The target is a TetR family transcriptional regulator.

Target sequence: MGRPRTFDIDAAVDRAMELFWRQGFEATSTEDLVGGLGIARGSLYKAFGSKEQLYALALRRYCQRHAVGLIEVLDRAEQVRPAIRAVLLELVEADLADPELGCLLVNAATERSAHPDTVQQVSRTMGQIESALAGALERARVRGEIAADKKPQELAQFLTTFLQGLRVMGKARADRAFLDNAVEVALGALD

Starting minibinder: MSEELRALLREFRRVFGLYRQLLAEAASPDSTLTPRQVREDTAFNLRRLDRTYERIVAAAERE

In silico complex, binder last:
């Protein structure tokens, strides 16, 4: 006999993502999830299996909502320096607006470094960002926008690393001047 | 082959590799991906491949 389902799986994952993003994995209890999602404890476990499995879904949803847009800007870029500046400054604005959040990928990597599924998801998303940077930089070098002796793969590795540090400093309440100065120095690597 | 075309082929290969990782994850019996997540990630990867492919075609036509 089919019984009606009482909640939307995708909406529940969205809400869990918001809870984990603000509170972290360890500080978010099963009771927080039950209350925050508005579903029974049995329904939570039946639908998702565990807090760990729900966190994995939430982390993936975060990437879909927040990493995809950055990658698309870079993939479409006709001028690489303004595109990279726009991506980095958008992150600065987000961190200044709500520094409690930061980047869920960075938070996941530091909090759950011993968990292979979490590390794999972080590594995959960082690889996607690196790929977009490398592609944009290679196209820019071919066009003569950056010097022929620049090494797009090495620049992409640096900028992917720099991006994470920028998010950590935003979460640590570095002010606008600090963050803007760091962005301009990083862009200088393209000169 | 021109450096432009070589660079675009490297980009395509990287993006295709990332898409293959998604397909392997989605096919795993242990996958936690929802149907919506699979659709969205597939659409995203296909958009990236299509853009790179169109660039390759344009470069090849100039040569």
């Amino acid at each position: 006999m089919g019984r009606p389902r009482t909640f939307d799986i995708d909406a529940a994952v969205d809400r869990a993502m918001e809870l984990f993003w603000r509170q972290g994995f360890e500080a978010t209890s099963t009771e927080d999830l039950v209350g925050g999602l508005g579903i029974a404890r049995g329904s939570l476990y039946k639908a998702f299996g565990s807090k760990e499995q729900l966190y994995a879904l939430a982390l993936r949803r975060y990437c879909q909502r927040h990493a995809v847009g950055l990658i698309e800007v870079l993939d479409r870029a006709e001028q690489v320096r303004p595109a990279i500046r726009a991506v980095l400054l958008e992150l600065v604005e987000a961190d200044l607006a709500d520094p409690e959040l930061g980047c869920l990928l960075v938070n996941a990597a530091t909090e759950r470094s011993a968990h292979p599924d979490t590390v794999q998801q972080v590594s995959r998303t960082m690889g996607q960002i690196e790929s977009a940077l490398a592609g944009a930089l290679e196209r820019a070098r071919v066009r003569g926008e950056i010097a022929a002796d620049k090494k797009p793969q090495e620049l992409a590795q640096f900028l992917t690393t720099f991006l994470q540090g920028l998010r950590v400093m935003g979460k640590a309440r570095a002010d606008r001047a600090f963050l803007d100065n760091a962005v301009e120095v990083a862009l200088g690597a393209l000169d | 082959m021109s450096e432009e075309l070589r660079a675009l082929l490297r980009e395509f290969r990287r993006v295709f590799g990332l898409y293959r990782q998604l397909l392997a994850e989605a096919a795993s019996p242990d996958s936690t991906l929802t149907p919506r997540q699979v659709r969205e990630d597939t659409a995203f990867n296909l958009r990236r491949l299509d853009r790179t492919y169109e660039r390759i075609v344009a470069a090849a036509e100039r040569e």

All structures and binding outcomes described here are computed predictions, not measurements.

## Round 1: Glu11Leu + Arg47Leu

Glu11, on the binder's first helix, lies against target Gly135 and pairs with Arg139. Arg47, on the second, pairs with target Glu72. Introduced together, the leucines give a severely compromised predicted affinity, and the starting design remains the incumbent.

Leu11 rests on target Ser131, Leu47 only grazes Glu72, and binder Arg14 switches from target Glu138 to Glu130. Lost charge pairing is the likely cost, though neither mutation can be singled out.

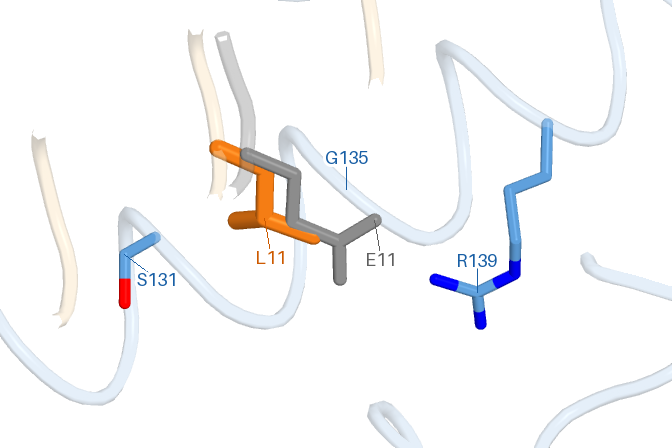
Glu11Leu with target Ser131, Gly135 and Arg139, showing the old side chain in gray, the new in orange and target residues in blue. Only one of the repeated predictions is pictured each time, with dashes for its possible hydrogen bonds; the text follows the consensus of the predictions, so the two can differ.

## Round 2: Phe44Asp

Phe44, on the second helix, covers target Val68 and Ile71. Per the model, aspartate probably impairs recognition badly. The binder can no longer be placed reliably, presumably because a short, charged side chain is a poor partner for this hydrophobic patch.

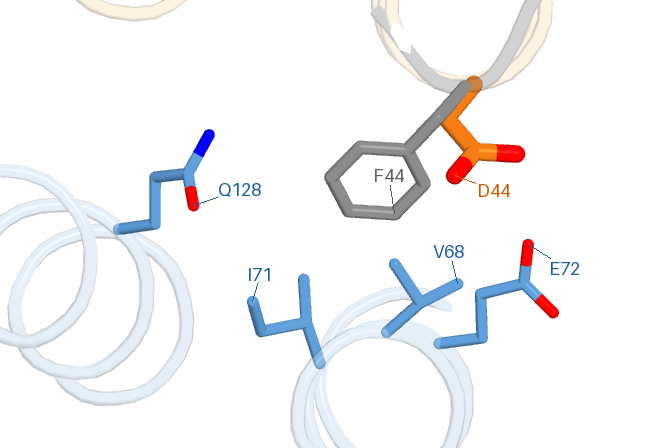
Phe44Asp laid onto the incumbent's pose, with target Val68, Ile71, Glu72 and Gln128.

## Round 3: Arg14Lys + Leu18Ala

On the first helix, Arg14 forms a salt bridge with target Glu138, and Leu18 leans on target Gln128. The variant's predicted affinity sinks far below the incumbent's. There is no dependable pose to inspect, but lysine's shorter reach, alanine's smaller packing surface, or both could be responsible.

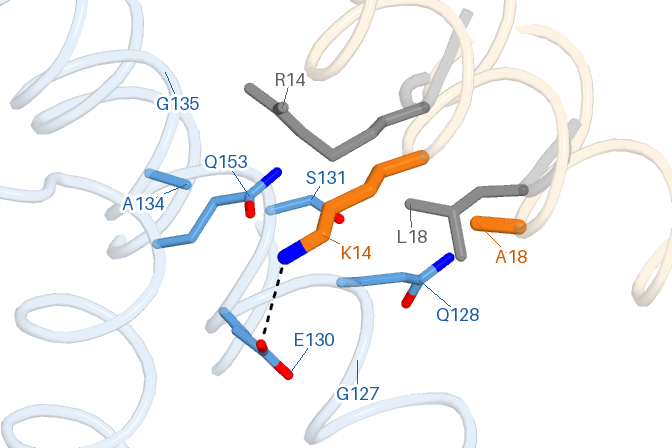
Arg14Lys + Leu18Ala with target Gly127, Gln128, Glu130, Ser131, Ala134, Gly135 and Gln153.

## Round 4: Arg10His + Arg55Ile

Binder Arg10 pairs with target Glu138, close to Arg141. Arg55, late in the second helix, hydrogen-bonds to the backbone of target Asp75 and lies against Arg139. Benchmarked against the incumbent, the variant ranks much lower for predicted binding.

Neither replacement holds a steady contact, and binder Arg14 also loses its bridge to Glu138. Leaving that acid without either arginine may explain much of the drop, although the two mutations are not separated.

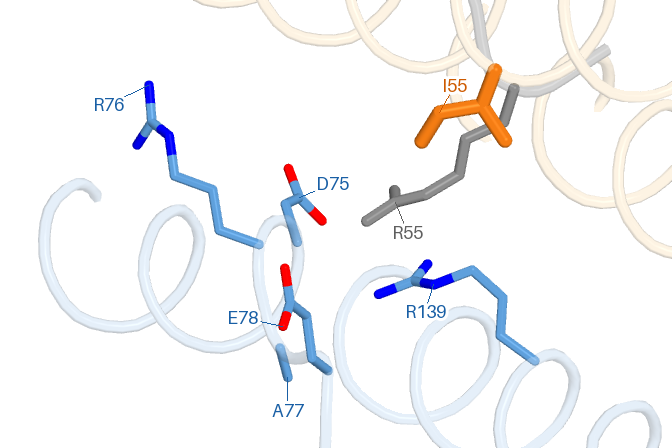
Arg55Ile with target Asp75, Arg76, Ala77, Glu78 and Arg139.

## Round 5: Leu22Phe

Leu22, on the first helix, has no consistent contact with the target. The predicted binding outlook for phenylalanine is positive, and this variant becomes the incumbent.

The ring just brushes target Arg60, while binder Gln37 and Arg48 stop packing against target Gln64 and Asp75, respectively. These contacts do not explain the gain.

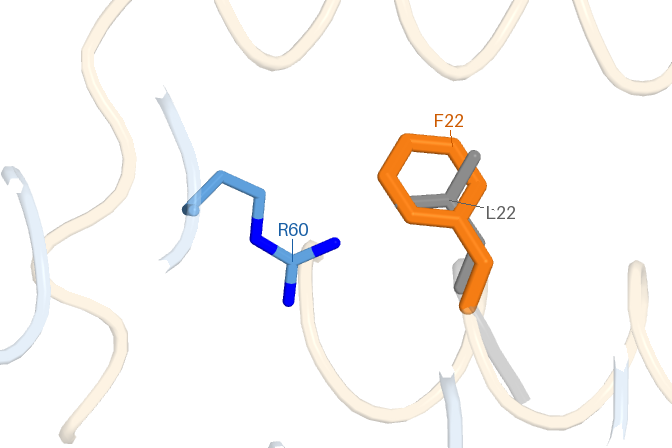
Leu22Phe with target Arg60.

## Round 6: Arg48Tyr

From the second helix, Arg48 lies along target Ile71, pairs with Asp75 and hydrogen-bonds to Ser131. The tyrosine variant is predicted to bind far worse.

Tyr48 packs against Ile71 and Asp75 but makes neither polar interaction. The site appears to need arginine's charged, hydrogen-bonding tip as well as its bulk.

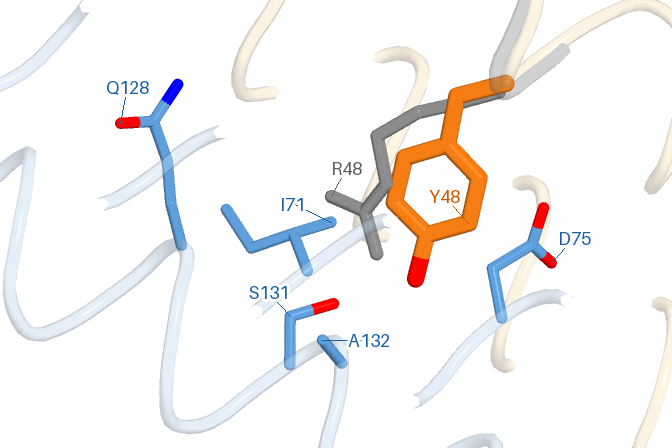
Arg48Tyr with target Ile71, Asp75, Gln128, Ser131 and Ala132.

## Round 7: Leu18Lys + Glu25Pro

Binder Leu18 sits over target Gly127 and Gln128. Glu25, near the end of the same helix, bridges target Arg60 and Arg124. Together, the mutations give a compromised predicted affinity.

Lys18 retains only the Gln128 contact, and Pro25 has no steady partner. Lysine may cover the flat surface at Gly127 less well, and proline may disturb the helix while offering no polar group. Either could account for the loss.

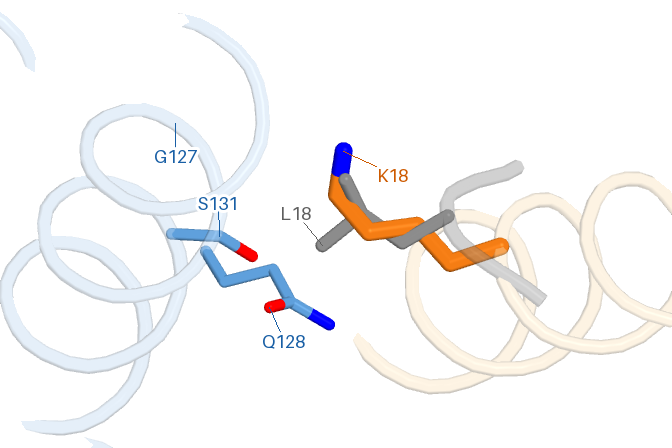
Leu18Lys with target Gly127, Gln128 and Ser131.

## Round 8: Asp41Ser

Asp41, on the second helix, pairs with target Arg60 and hydrogen-bonds to Gln64. Per the model, serine probably impairs recognition severely. No trustworthy pose emerges, but a small neutral hydroxyl is plausibly a poor substitute for a carboxylate beside the target's arginines.

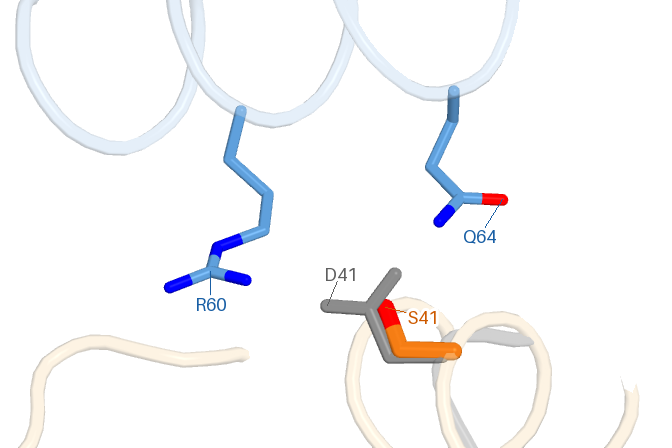
Asp41Ser laid onto the incumbent's pose, with target Arg60 and Gln64.

## Round 9: Val15Leu + Arg51Ala

Val15, on the first helix, scarcely reaches target Ser131. Arg51, on the second, rests against target Asp75 and Arg76, despite the latter's like charge. The variant's predicted affinity falls far below the incumbent's.

The model cannot settle on a placement. Leucine might crowd the interface, or alanine might remove useful packing; the paired change cannot tell us which.

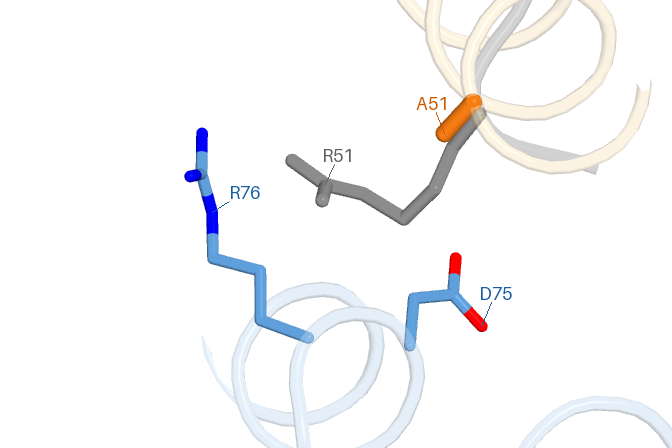
Arg51Ala laid onto the incumbent's pose, with target Asp75 and Arg76.

## Round 10: Gln37Asp + Thr52Ile

Gln37, early in the second helix, hydrogen-bonds to the backbone of target Leu57 and lies against Arg60. Binder Thr52 has no regular target partner. Against the incumbent, the variant ranks higher for predicted binding, and both mutations are carried forward alongside Phe22.

Asp37 keeps the Arg60 packing, forms a salt bridge with target Arg61 and hydrogen-bonds to Gln64. An acid seems well suited to this basic patch. Ile52 makes no steady target contact but could contribute through the binder's own fold.

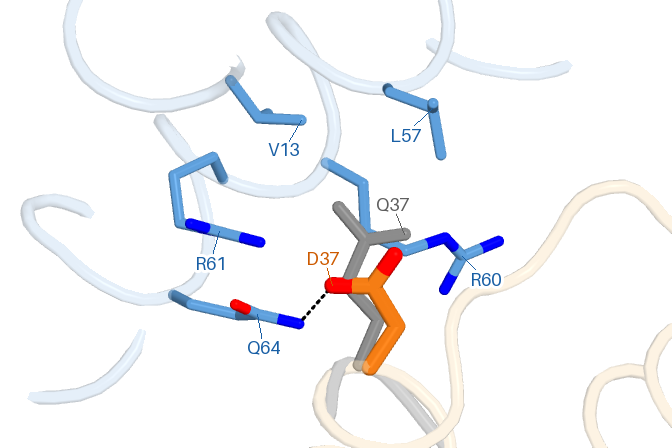
Gln37Asp with target Val13, Leu57, Arg60, Arg61 and Gln64.

## Round 11: Tyr19Phe + Ser28Ala

Neither Tyr19, on the first helix, nor Ser28, in the connecting loop, consistently touches the target. The predicted binding outlook is neutral, so the incumbent stays. The replacements make no steady contact either, suggesting that the two hydroxyls do little for the interface.

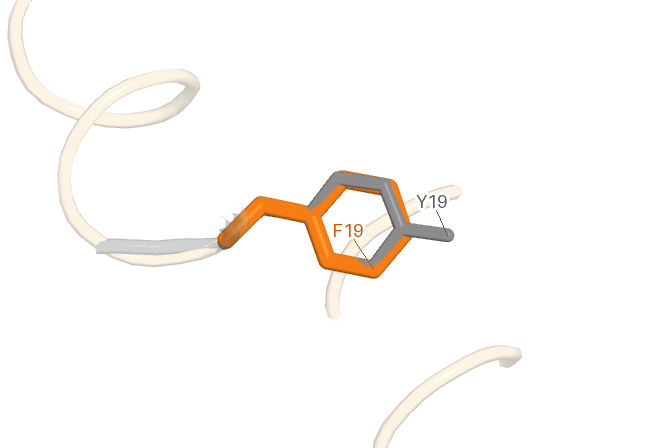
Tyr19Phe, with no target residue near enough to draw.

## Round 12: Ser28Ala

The loop mutation now comes alone, again replacing a serine with no steady target partner. The variant is expected to bind about equally and is not kept. Ala28 likewise stays off the interface, which probably explains the indifference.

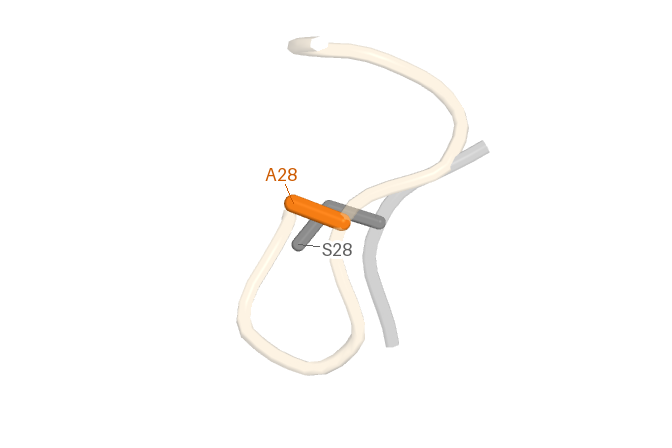
Ser28Ala, with no target residue near enough to draw.

## Round 13: Glu25Gln + Asn45Ser

Binder Glu25 still bridges target Arg60 and Arg124, while Asn45, on the second helix, grazes target Gln128. Introduced together, the mutations improve predicted affinity, and both join the incumbent.

Gln25 packs against and hydrogen-bonds to target Gln120, and Ser45 just reaches Arg124. Binder Phe22 and the Leu18 backbone now engage Arg124 too, and the binder's Thr32 backbone hydrogen-bonds to Arg60. Binder Asp37 and Asp41 lose their hydrogen bonds to target Gln64, and Asp41 trades Arg60 for Arg124. This reorganization may outweigh the lost bridges, though neither mutation can take sole credit. It also suggests that losing Glu25's charge was not the whole problem in round 7.

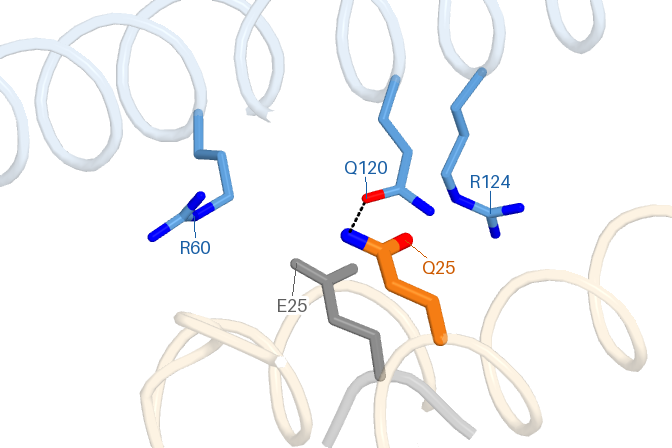
Glu25Gln with target Arg60, Gln120 and Arg124.

## Round 14: Glu11Pro + Tyr19Glu

Binder Glu11 lies on target Gly135 and pairs with Arg139, while binder Tyr19 now skims target Arg124. Per the model, the combination probably impairs recognition.

Glu19 gains a bridge to Arg124 and a hydrogen bond to target Gln128, but Pro11 keeps only the Gly135 contact. Binder Arg14 loses its bridge to target Glu138, and binder Gln25 leaves target Gln120. As in round 1, replacing Glu11 removes the Arg139 bridge, a plausible shared cause, and proline may also distort the helix.

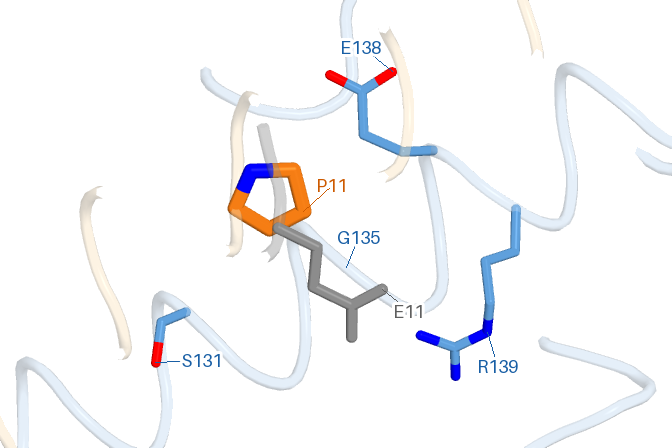
Glu11Pro with target Ser131, Gly135, Glu138 and Arg139.

## Round 15: Arg55Trp

Binder Arg55 hydrogen-bonds to the backbone of target Asp75, pairs with Glu78 and lies against Arg139. With tryptophan, predicted affinity stays about level, and the incumbent is retained.

Trp55 keeps only the Arg139 packing. Relief from like-charge repulsion, along with a broad ring against that arginine, may offset the lost polar contacts. Isoleucine in round 4 kept no such packing.

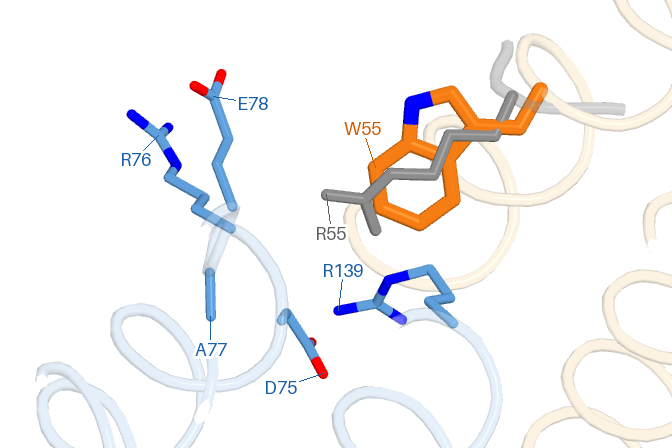
Arg55Trp with target Asp75, Arg76, Ala77, Glu78 and Arg139.

## What the target wants

The best design carries Leu22Phe + Glu25Gln + Gln37Asp + Asn45Ser + Thr52Ile. It is predicted to bind far better than the start, with a confidently modelled interface.

Final sequence: MSEELRALLREFRRVFGLYRQFLAQAASPDSTLTPRDVREDTAFSLRRLDRIYERIVAAAERE

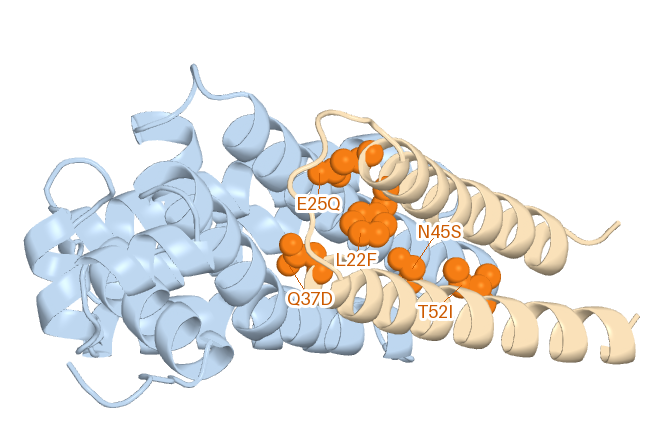
The final complex, with the target in pale blue, the binder in pale orange and side chains that differ from the start as orange spheres.

The predictions favor a small hydrophobic center surrounded by matched charges. Single mutations give the clearest evidence: keep a large nonpolar residue such as Phe44 over target Val68 and Ile71, Arg48 reaching target Asp75 and Ser131, and acidic Asp41 near target Arg60 and Arg124. An aromatic ring at binder position 22 is also preferred to leucine.

Paired mutations give less direct support for the rest. They favor binder Arg10 and Arg14 at target Glu138, Glu11 at target Arg139, Arg47 at target Glu72, Leu18 over target Gly127 and Gln128, and long Arg51 against target Asp75 and Arg76. Near the binder's loop, they favor acidic Asp37 beside target Arg60 and Arg61, and neutral, polar Gln25 at target Gln120, which arrived with Ile52 and Ser45, respectively.

The binder tolerates Phe19, Ala28 and Trp55 without predicted gain. The predictions argue against putting a charge on the hydrophobic patch, removing the charge at binder position 41 or 48 and, less certainly, placing proline in the first helix. A salt bridge gained or lost is a poor guide alone, so check how the neighboring contacts respond.